Editing a nanobody against a Streptomyces response regulator

The target is a response regulator transcription factor from Streptomyces cyaneofuscatus, possibly one domain of it.

Target: MTNGSPVEGQGDREIPDLNLLTKREKEVLSLLPGAKADRLLARQLGISERTLRAHITSIKRKLGYRSRIEVTIAADRHQRGSSHPA

Starting nanobody, numbered sequentially: DVQLVESGGGSVQAGGSLRLSCAASGKTFSIFMMGWFRQAPGKEREGVAAGVTGFDITYYADSVKGRFTVSLDNAENTVYLQMNSLKPEDTALYYCAARASRNSLGIDPEFYGYWGQGTQVTVSS

Every structure and effect on binding described here comes from computation, not experiment.

1. Problem: Is the binder predicted to be worse than the starting design after Thr28Ser/Gly54Ser/Phe55Ser/Arg102His? Solution: Yes, far worse, with no reliable pose. In CDR2, Phe55 rests against target Leu18, Leu29, Ser30, His78 and Gln79, while Gly54 makes a backbone hydrogen bond to target His78. In CDR3, Arg102 bonds to target Ser30, Lys36 and Gln79 and lies against Pro33. Losing that ring and that reach probably matters more than trimming the peripheral Thr28.

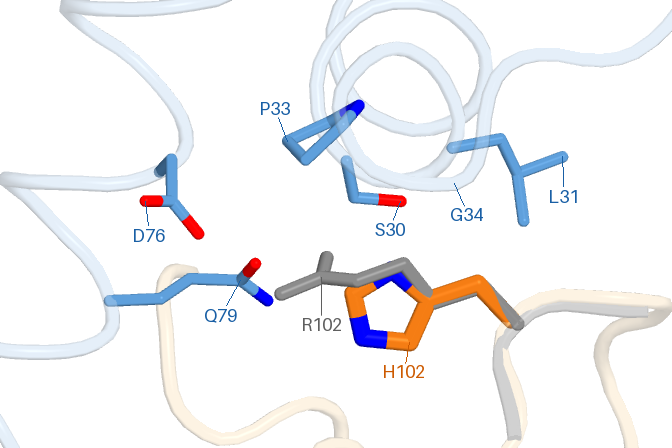
Arg102His, laid onto the earlier pose near target Ser30, Pro33 and Gln79, with the old side chain gray, the new one orange and target residues blue. Each close-up shows one of several predicted models, with close polar atoms joined by dashes; some don't hold up in repeat predictions, and the text doesn't count them.

2. Problem: What happens to predicted affinity when Phe32Ser/Asp56Asn/Ser104Pro/Leu105Thr is introduced? Solution: It falls steeply, and no dependable complex emerges. Phe32 in CDR1 covers target Ser30, Leu31 and Gln79, and Leu105 in CDR3 meets target Glu27 and Leu31. Smaller polar replacements probably leave Leu31 exposed. Asn56 also lacks the charge for Asp56's salt bridge to target Lys26, and Pro104 constrains the loop.

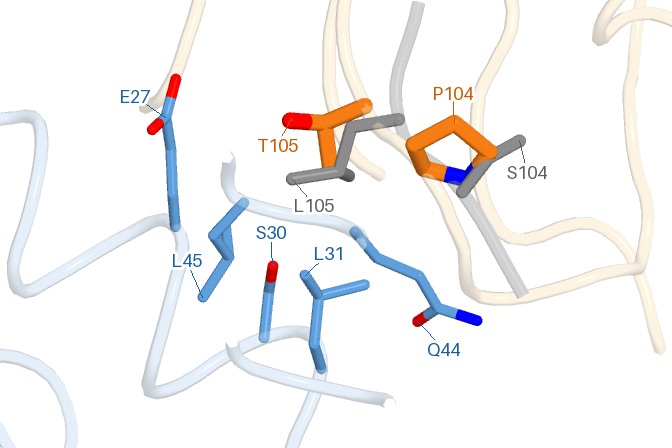
Leu105Thr and Ser104Pro beside target Glu27, Leu31 and Gln44.

3. Problem: Does Phe32Gly/Phe55Gly/Arg102Asn/Asn103Pro make the binder stick better in the model? Solution: No, predicted binding is much worse and the pose uncertain. The glycines remove both rings that meet target Ser30 and Gln79, and Asn102 is far shorter than arginine. Proline, having no backbone NH, could also disturb the binder's main-chain bond from position 103 to target Gln44.

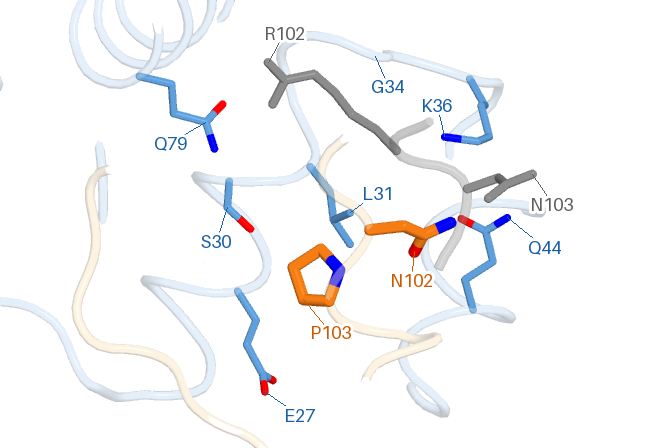
Arg102Asn and Asn103Pro, laid onto the earlier pose near target Ser30, Lys36 and Gln44.

4. Problem: I need a binder at least as good as the running best, still the starting design. Does Phe29Tyr/Phe55Pro/Tyr59Phe/Leu105Ser clear that bar? Solution: No, it is predicted to fall far short, without a credible pose. Phe29 only grazes the target, so the other edits are likelier causes. Phe59 lacks the hydroxyl that bonds to target Glu27, and Pro55 and Ser105 offer much less nonpolar surface than the residues they replace.

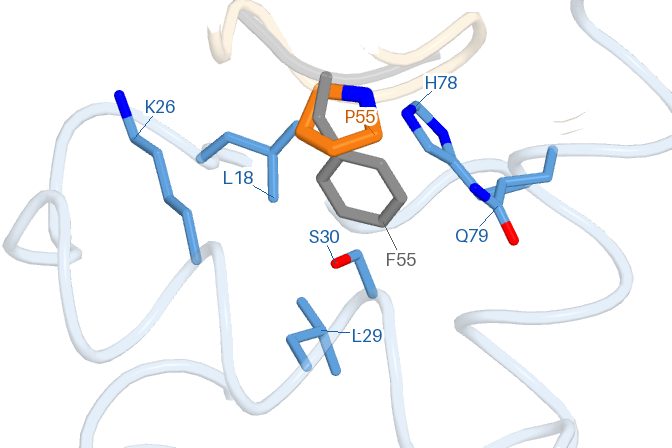
Phe55Pro, laid onto the earlier pose near target Leu18, Leu29 and His78.

5. Problem: What is the net effect on binding of Phe32Val/Leu105Ala? Solution: A predicted net loss. Val32 still meets target Gln79, adding a backbone hydrogen bond, but no longer reaches Ser30 or Leu31. Ala105 keeps target Leu31 and loses Glu27. The binder's unchanged Arg102 also loses its bonds to target Ser30 and Lys36. Nonpolar character alone seems insufficient when both side chains shrink.

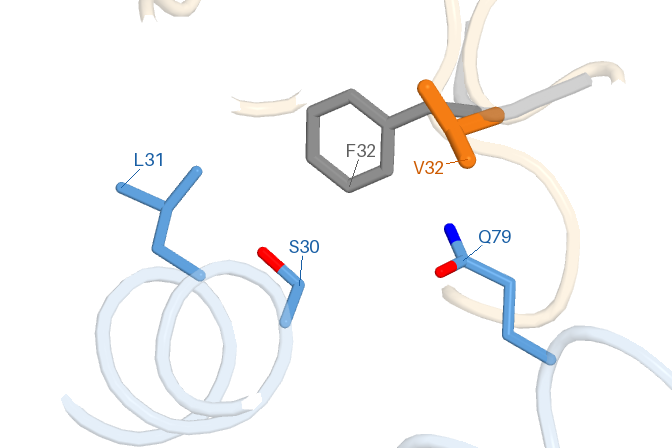
Phe32Val beside target Ser30, Leu31 and Gln79.

6. Problem: Is the binder worse than the running best after Phe32Ser/Thr53Leu/Phe55Leu/Asn103Glu? Solution: Yes, it is predicted to bind far worse and cannot be placed reliably. Thr53 and Asn103 bond to target Gln79 and Gln44 through their backbones, which new side chains could in principle preserve. Losing both aromatic rings is the more plausible cause, although these edits cannot be separated.

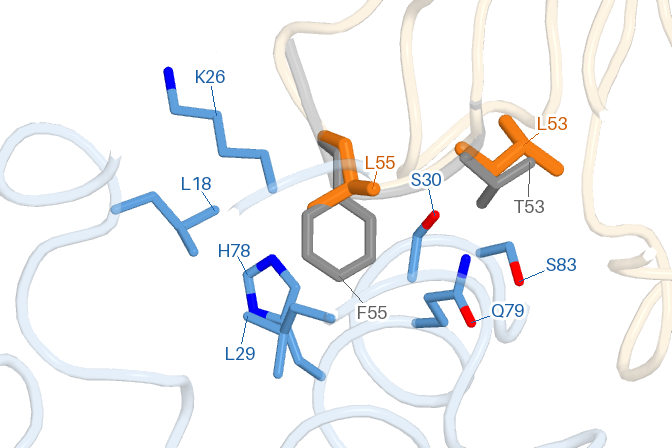
Phe55Leu and Thr53Leu, laid onto the earlier pose near target Leu29, His78 and Gln79.

7. Problem: What happens to affinity with Thr28Ser/Leu105Ser? Solution: Predicted affinity falls. Ser28 loses threonine's faint contact with target Ser83 and Pro85. Ser105 only brushes target Leu31, where leucine fits against both Leu31 and Glu27. That larger loss suggests position 105 needs nonpolar bulk, though the two edits come together.

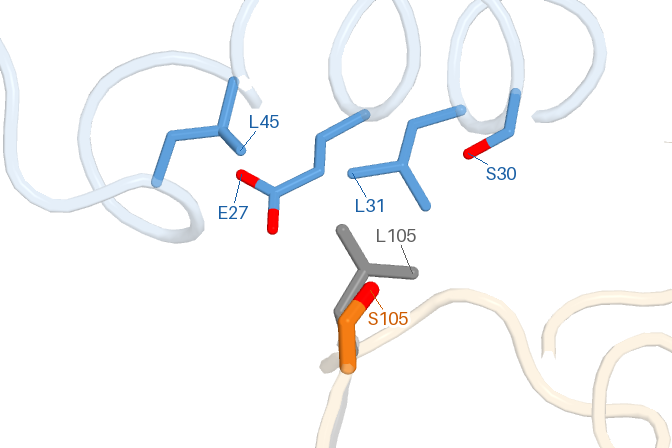
Leu105Ser beside target Glu27 and Leu31.

8. Problem: Does Phe29Tyr/Gly54Glu/Arg102Gly/Leu105Phe help the binder hold the target? Solution: No, modelled binding is much worse, with no trustworthy pose. Gly102 has no side chain to reach target Ser30, Pro33 or Gln79. Glu54 brings charge to a position beside target His78, and Phe105 may be too bulky against Leu31, but the missing arginine could mask either effect.

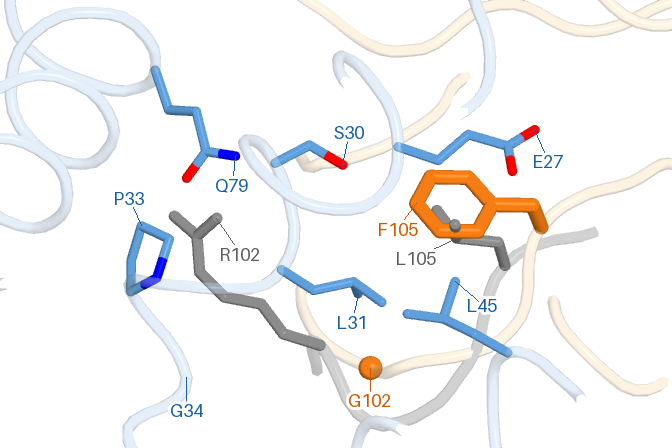
Arg102Gly and Leu105Phe near target Glu27, Leu31, Pro33 and Gln79.

9. Problem: Is Phe29Ser/Asn103Gln at least as good as the running best? Solution: Yes, it roughly matches it in the prediction, without replacing it. Phe29 merely skims target Arg80 and Ser83, and Ser29 still skims Ser83. Gln103 keeps the backbone bond to target Gln44, although binder Arg102 loses its bond to Lys36. Neither original side chain appears essential.

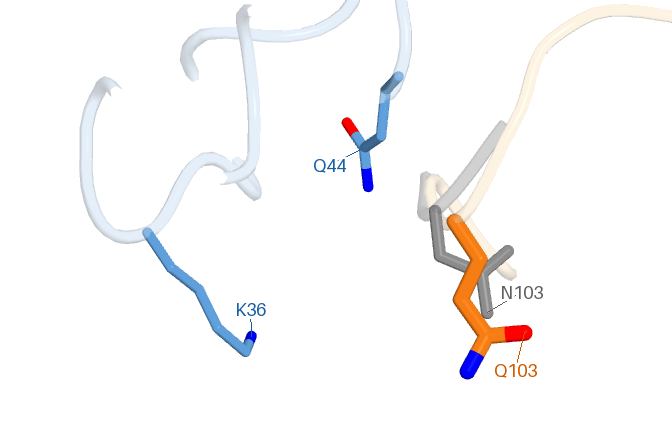
Asn103Gln beside target Lys36 and Gln44.

10. Problem: What is the net effect of Phe55Tyr/Ile57Lys/Arg102Ile/Asn103Asp? Solution: A large predicted loss, leaving the pose unresolved. Tyr55 adds a hydroxyl to a ring that sits against target Leu18 and Leu29. Lys57 puts positive charge where isoleucine lies along target Lys26 and Glu27, and Ile102 cannot make side-chain hydrogen bonds. The share of each edit, including Asp103 near target Gln44, is unknown.

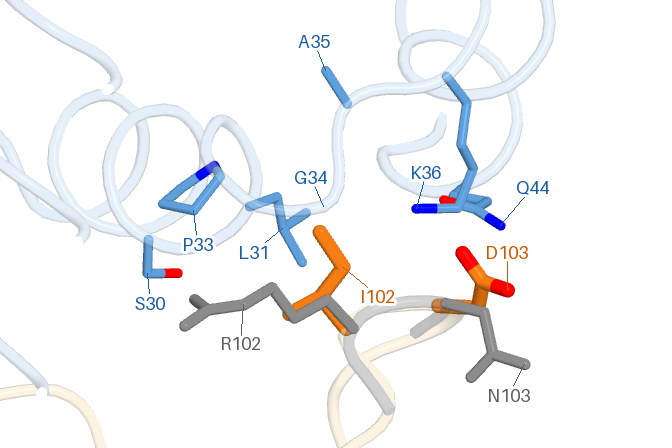
Arg102Ile and Asn103Asp, laid onto the earlier pose near target Pro33, Lys36 and Gln44.

11. Problem: Is the binder worse after Thr28Leu/Phe32Ser/Thr53His/Leu105Tyr? Solution: Yes, far worse by prediction, and it finds no convincing pose. Both binder side chains covering target Leu31 change, Phe32 to something small and Leu105 to something larger and more polar. The bigger residue evidently fails to compensate, and His53 might also crowd target Gln79.

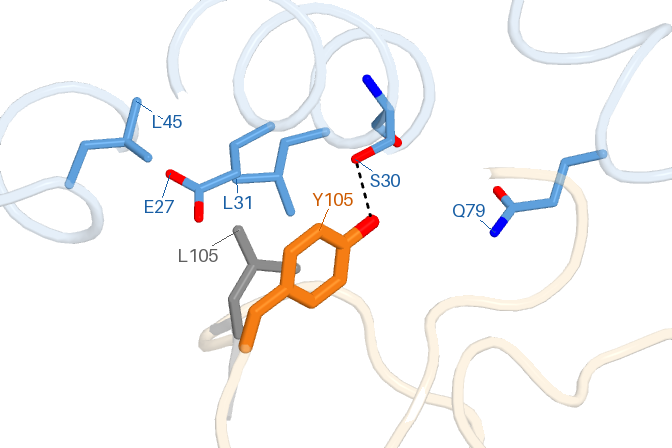
Leu105Tyr beside target Glu27, Leu31 and Leu45.

12. Problem: What happens to affinity with Thr28Tyr/Phe55Met/Ile57Leu/Tyr59Phe? Solution: Computed affinity drops sharply, and the binding mode is uncertain. The CDR2 edits look mild, yet Met55 lacks a flat ring, Leu57 branches differently against target Lys26 and Glu27, and Phe59 cannot hydrogen-bond to Glu27. Shape and polar detail seem to matter beyond hydrophobicity, though Tyr28 may contribute.

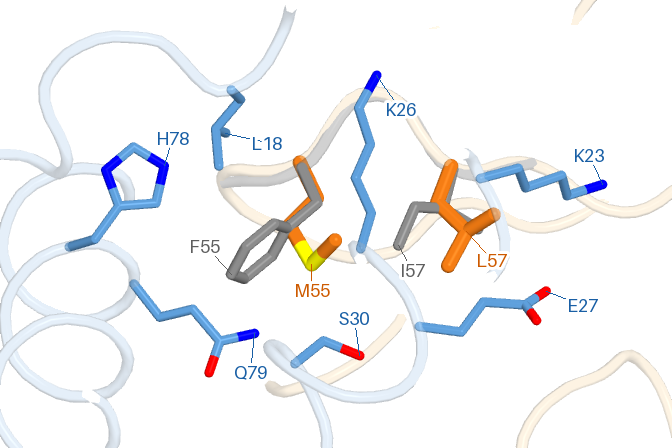
Phe55Met and Ile57Leu, laid onto the earlier pose near target Leu18, Lys26, Glu27 and His78.

13. Problem: Does Val52His/Thr53His/Ile57Glu/Arg102Asn improve binding? Solution: No, it is expected to be much worse, with no reliable placement. Two histidines add bulk where Val52 grazes target Ser30 and Gln79 and Thr53 bonds to Gln79. Glu57 may be repelled by target Glu27 despite the adjacent Lys26, and Asn102 gives up arginine's reach.

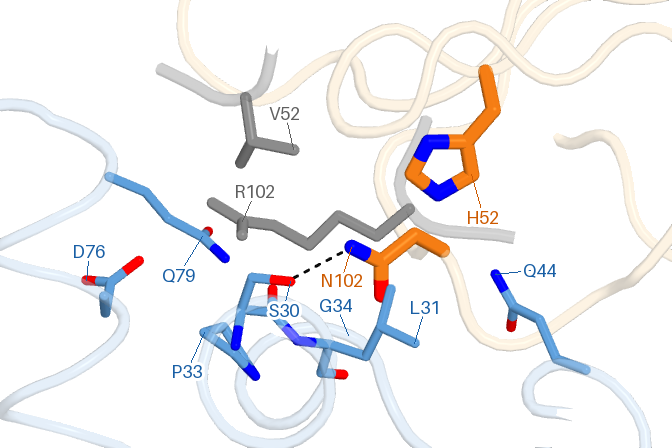
Arg102Asn and Val52His near target Ser30, Pro33 and Gln79.

14. Problem: Does Phe29Leu/Tyr59Asp at least equal the running best? Solution: No, its predicted binding falls short. Leu29 gains contact with target Ser83, His84 and Pro85, near the chain's end. Asp59, however, loses tyrosine's bond to target Glu27 and makes no lasting contact, while binder Arg102 loses its bond to Lys36. A short acid is probably a poor partner for Glu27, and the new peripheral packing does not compensate.

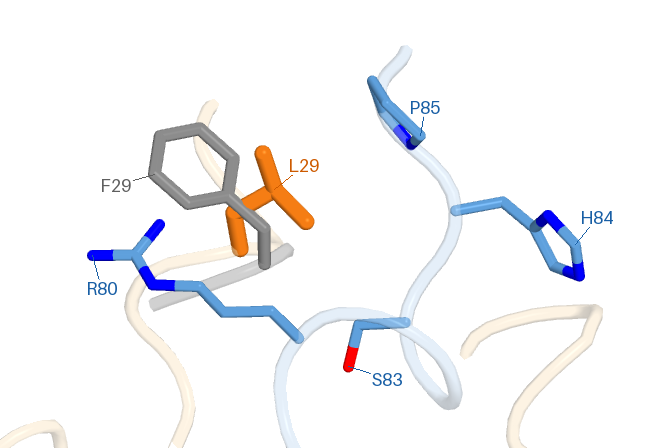
Phe29Leu beside target Arg80, Ser83, His84 and Pro85.

15. Problem: What is the net effect of Thr58Glu/Ser104Leu? Solution: Essentially none is predicted, so the starting design remains the running best. Both original residues touch the target only lightly. Glu58 makes a backbone bond to target Lys23 and Leu104 settles against Gln44, but binder Arg102 loses its bonds to Ser30 and Lys36. The gains and losses may cancel.

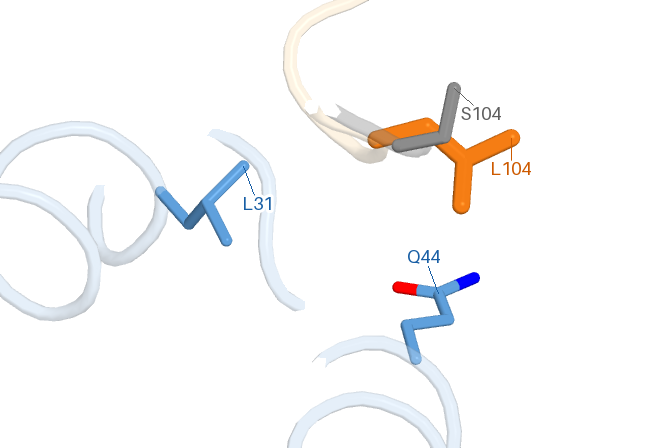
Ser104Leu beside target Leu31 and Gln44.

16. Problem: Is the binder worse after Phe32Lys/Phe55Pro/Tyr59Ile/Arg102Lys? Solution: Yes, it is predicted to be far worse, with no well-defined complex. Lys32 brings charge to a position against target Leu31, Pro55 removes another aromatic ring, and Ile59 cannot bond to target Glu27. Lys102 keeps arginine's charge with fewer hydrogen-bonding options, but this candidate cannot show whether that alone is tolerable.

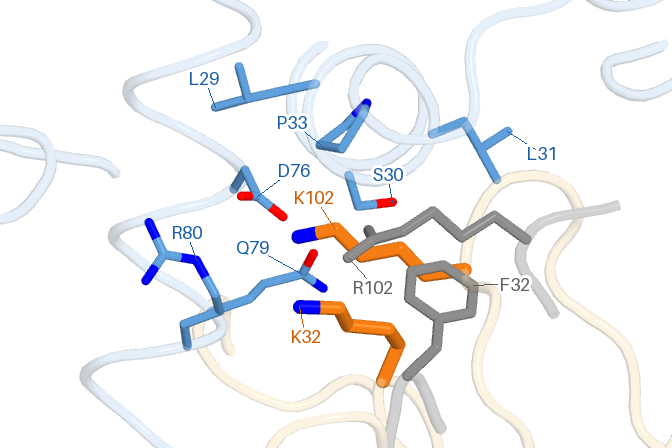
Arg102Lys and Phe32Lys, laid onto the earlier pose near target Ser30, Leu31 and Gln79.

17. Problem: What happens to affinity with Phe32Leu/Asn103Gln? Solution: It falls in the model. Leu32 loses target Leu31 and only grazes Ser30 and Gln79. Gln103 loses the backbone bond to target Gln44, and binder Arg102 its bond to Lys36. Since Asn103Gln is tolerated in candidate 9, the likelier cause is that leucine cannot fill the space of Phe32's ring.

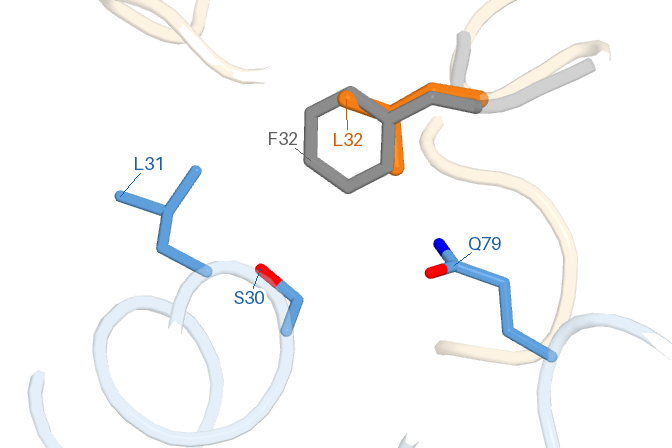
Phe32Leu beside target Ser30, Leu31 and Gln79.

18. Problem: Does Phe29Ser/Thr53Ile/Gly54Asn/Asn103Asp make the binder stick better? Solution: Yes, predicted binding improves, and this candidate becomes the running best. Asn54 keeps glycine's backbone bond to target His78, rests against that residue, and adds side-chain bonds to the main chain of His78 and Gln79. Asp103 retains the bond to target Gln44 and adds a salt bridge to Lys36. Ile53 preserves the backbone bond to target Gln79, and Ser29 stays peripheral. Binder Phe55 gains target Ala75, while framework Asn74 loses target Ser82. The new polar contacts plausibly explain the gain, though no edit is isolated.

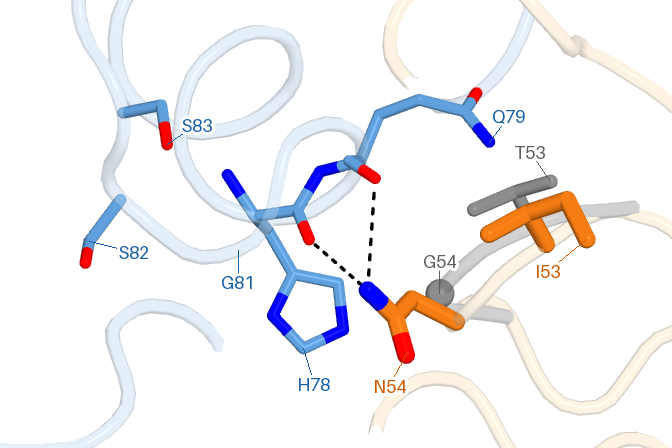
Gly54Asn and Thr53Ile beside target His78, Gln79 and Gly81.

19. Problem: Does adding Ser101Asn/Ser104Gly give a binder at least as good as the running best, candidate 18? Solution: Yes, it is predicted to surpass it, and both edits are kept. Neither serine contacts the target steadily in candidate 18, nor does Asn101 now. Gly104 just brushes target Leu31 and Gln44, and binder Asp103 loses its backbone bond to Gln44. The contacts do not explain the gain, although glycine might let CDR3 bend more easily.

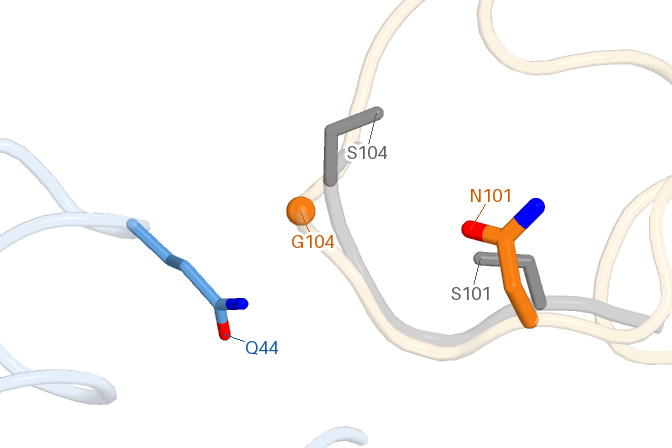
Ser104Gly and Ser101Asn, with target Gln44.

Candidate 19 is the best overall, carrying Phe29Ser/Thr53Ile/Gly54Asn/Ser101Asn/Asn103Asp/Ser104Gly. It is predicted to bind far better than the starting design, with moderate confidence in the modelled interface.

Final sequence: DVQLVESGGGSVQAGGSLRLSCAASGKTSSIFMMGWFRQAPGKEREGVAAGVINFDITYYADSVKGRFTVSLDNAENTVYLQMNSLKPEDTALYYCAARANRDGLGIDPEFYGYWGQGTQVTVSS

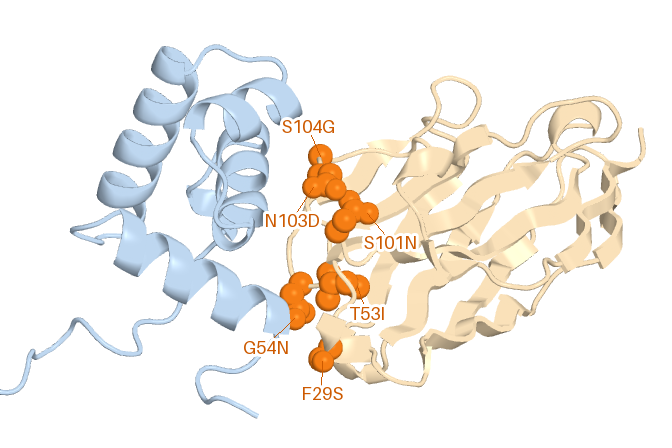
The final complex, with the target pale blue, the binder pale orange and side chains that differ from the start as orange spheres.

The predictions favor a binder that covers the target's helical surface around Leu29, Ser30, Leu31, His78 and Gln79 with phenylalanines at 32 and 55 and leucine at 105. They favor long Arg102 against target Leu31 and Pro33, its backbone bonded to Lys36, and a small amide at 54 to engage the main chain of target His78 and Gln79. Along target Lys26 and Glu27, the favored set is acidic Asp56, nonpolar Ile57 and the hydroxyl of Tyr59, while binder residues 53 and 58 bond through their backbones.

Binder positions 29, 101, 103 and 104 leave more room for change, and Asp103's salt bridge is not among the final model's main contacts. The predictions disfavor shrinking 32 or 105, removing the hydroxyl at 59, and replacing Phe55 or Arg102. Those last two change only in heavily edited candidates, so their individual importance remains an inference.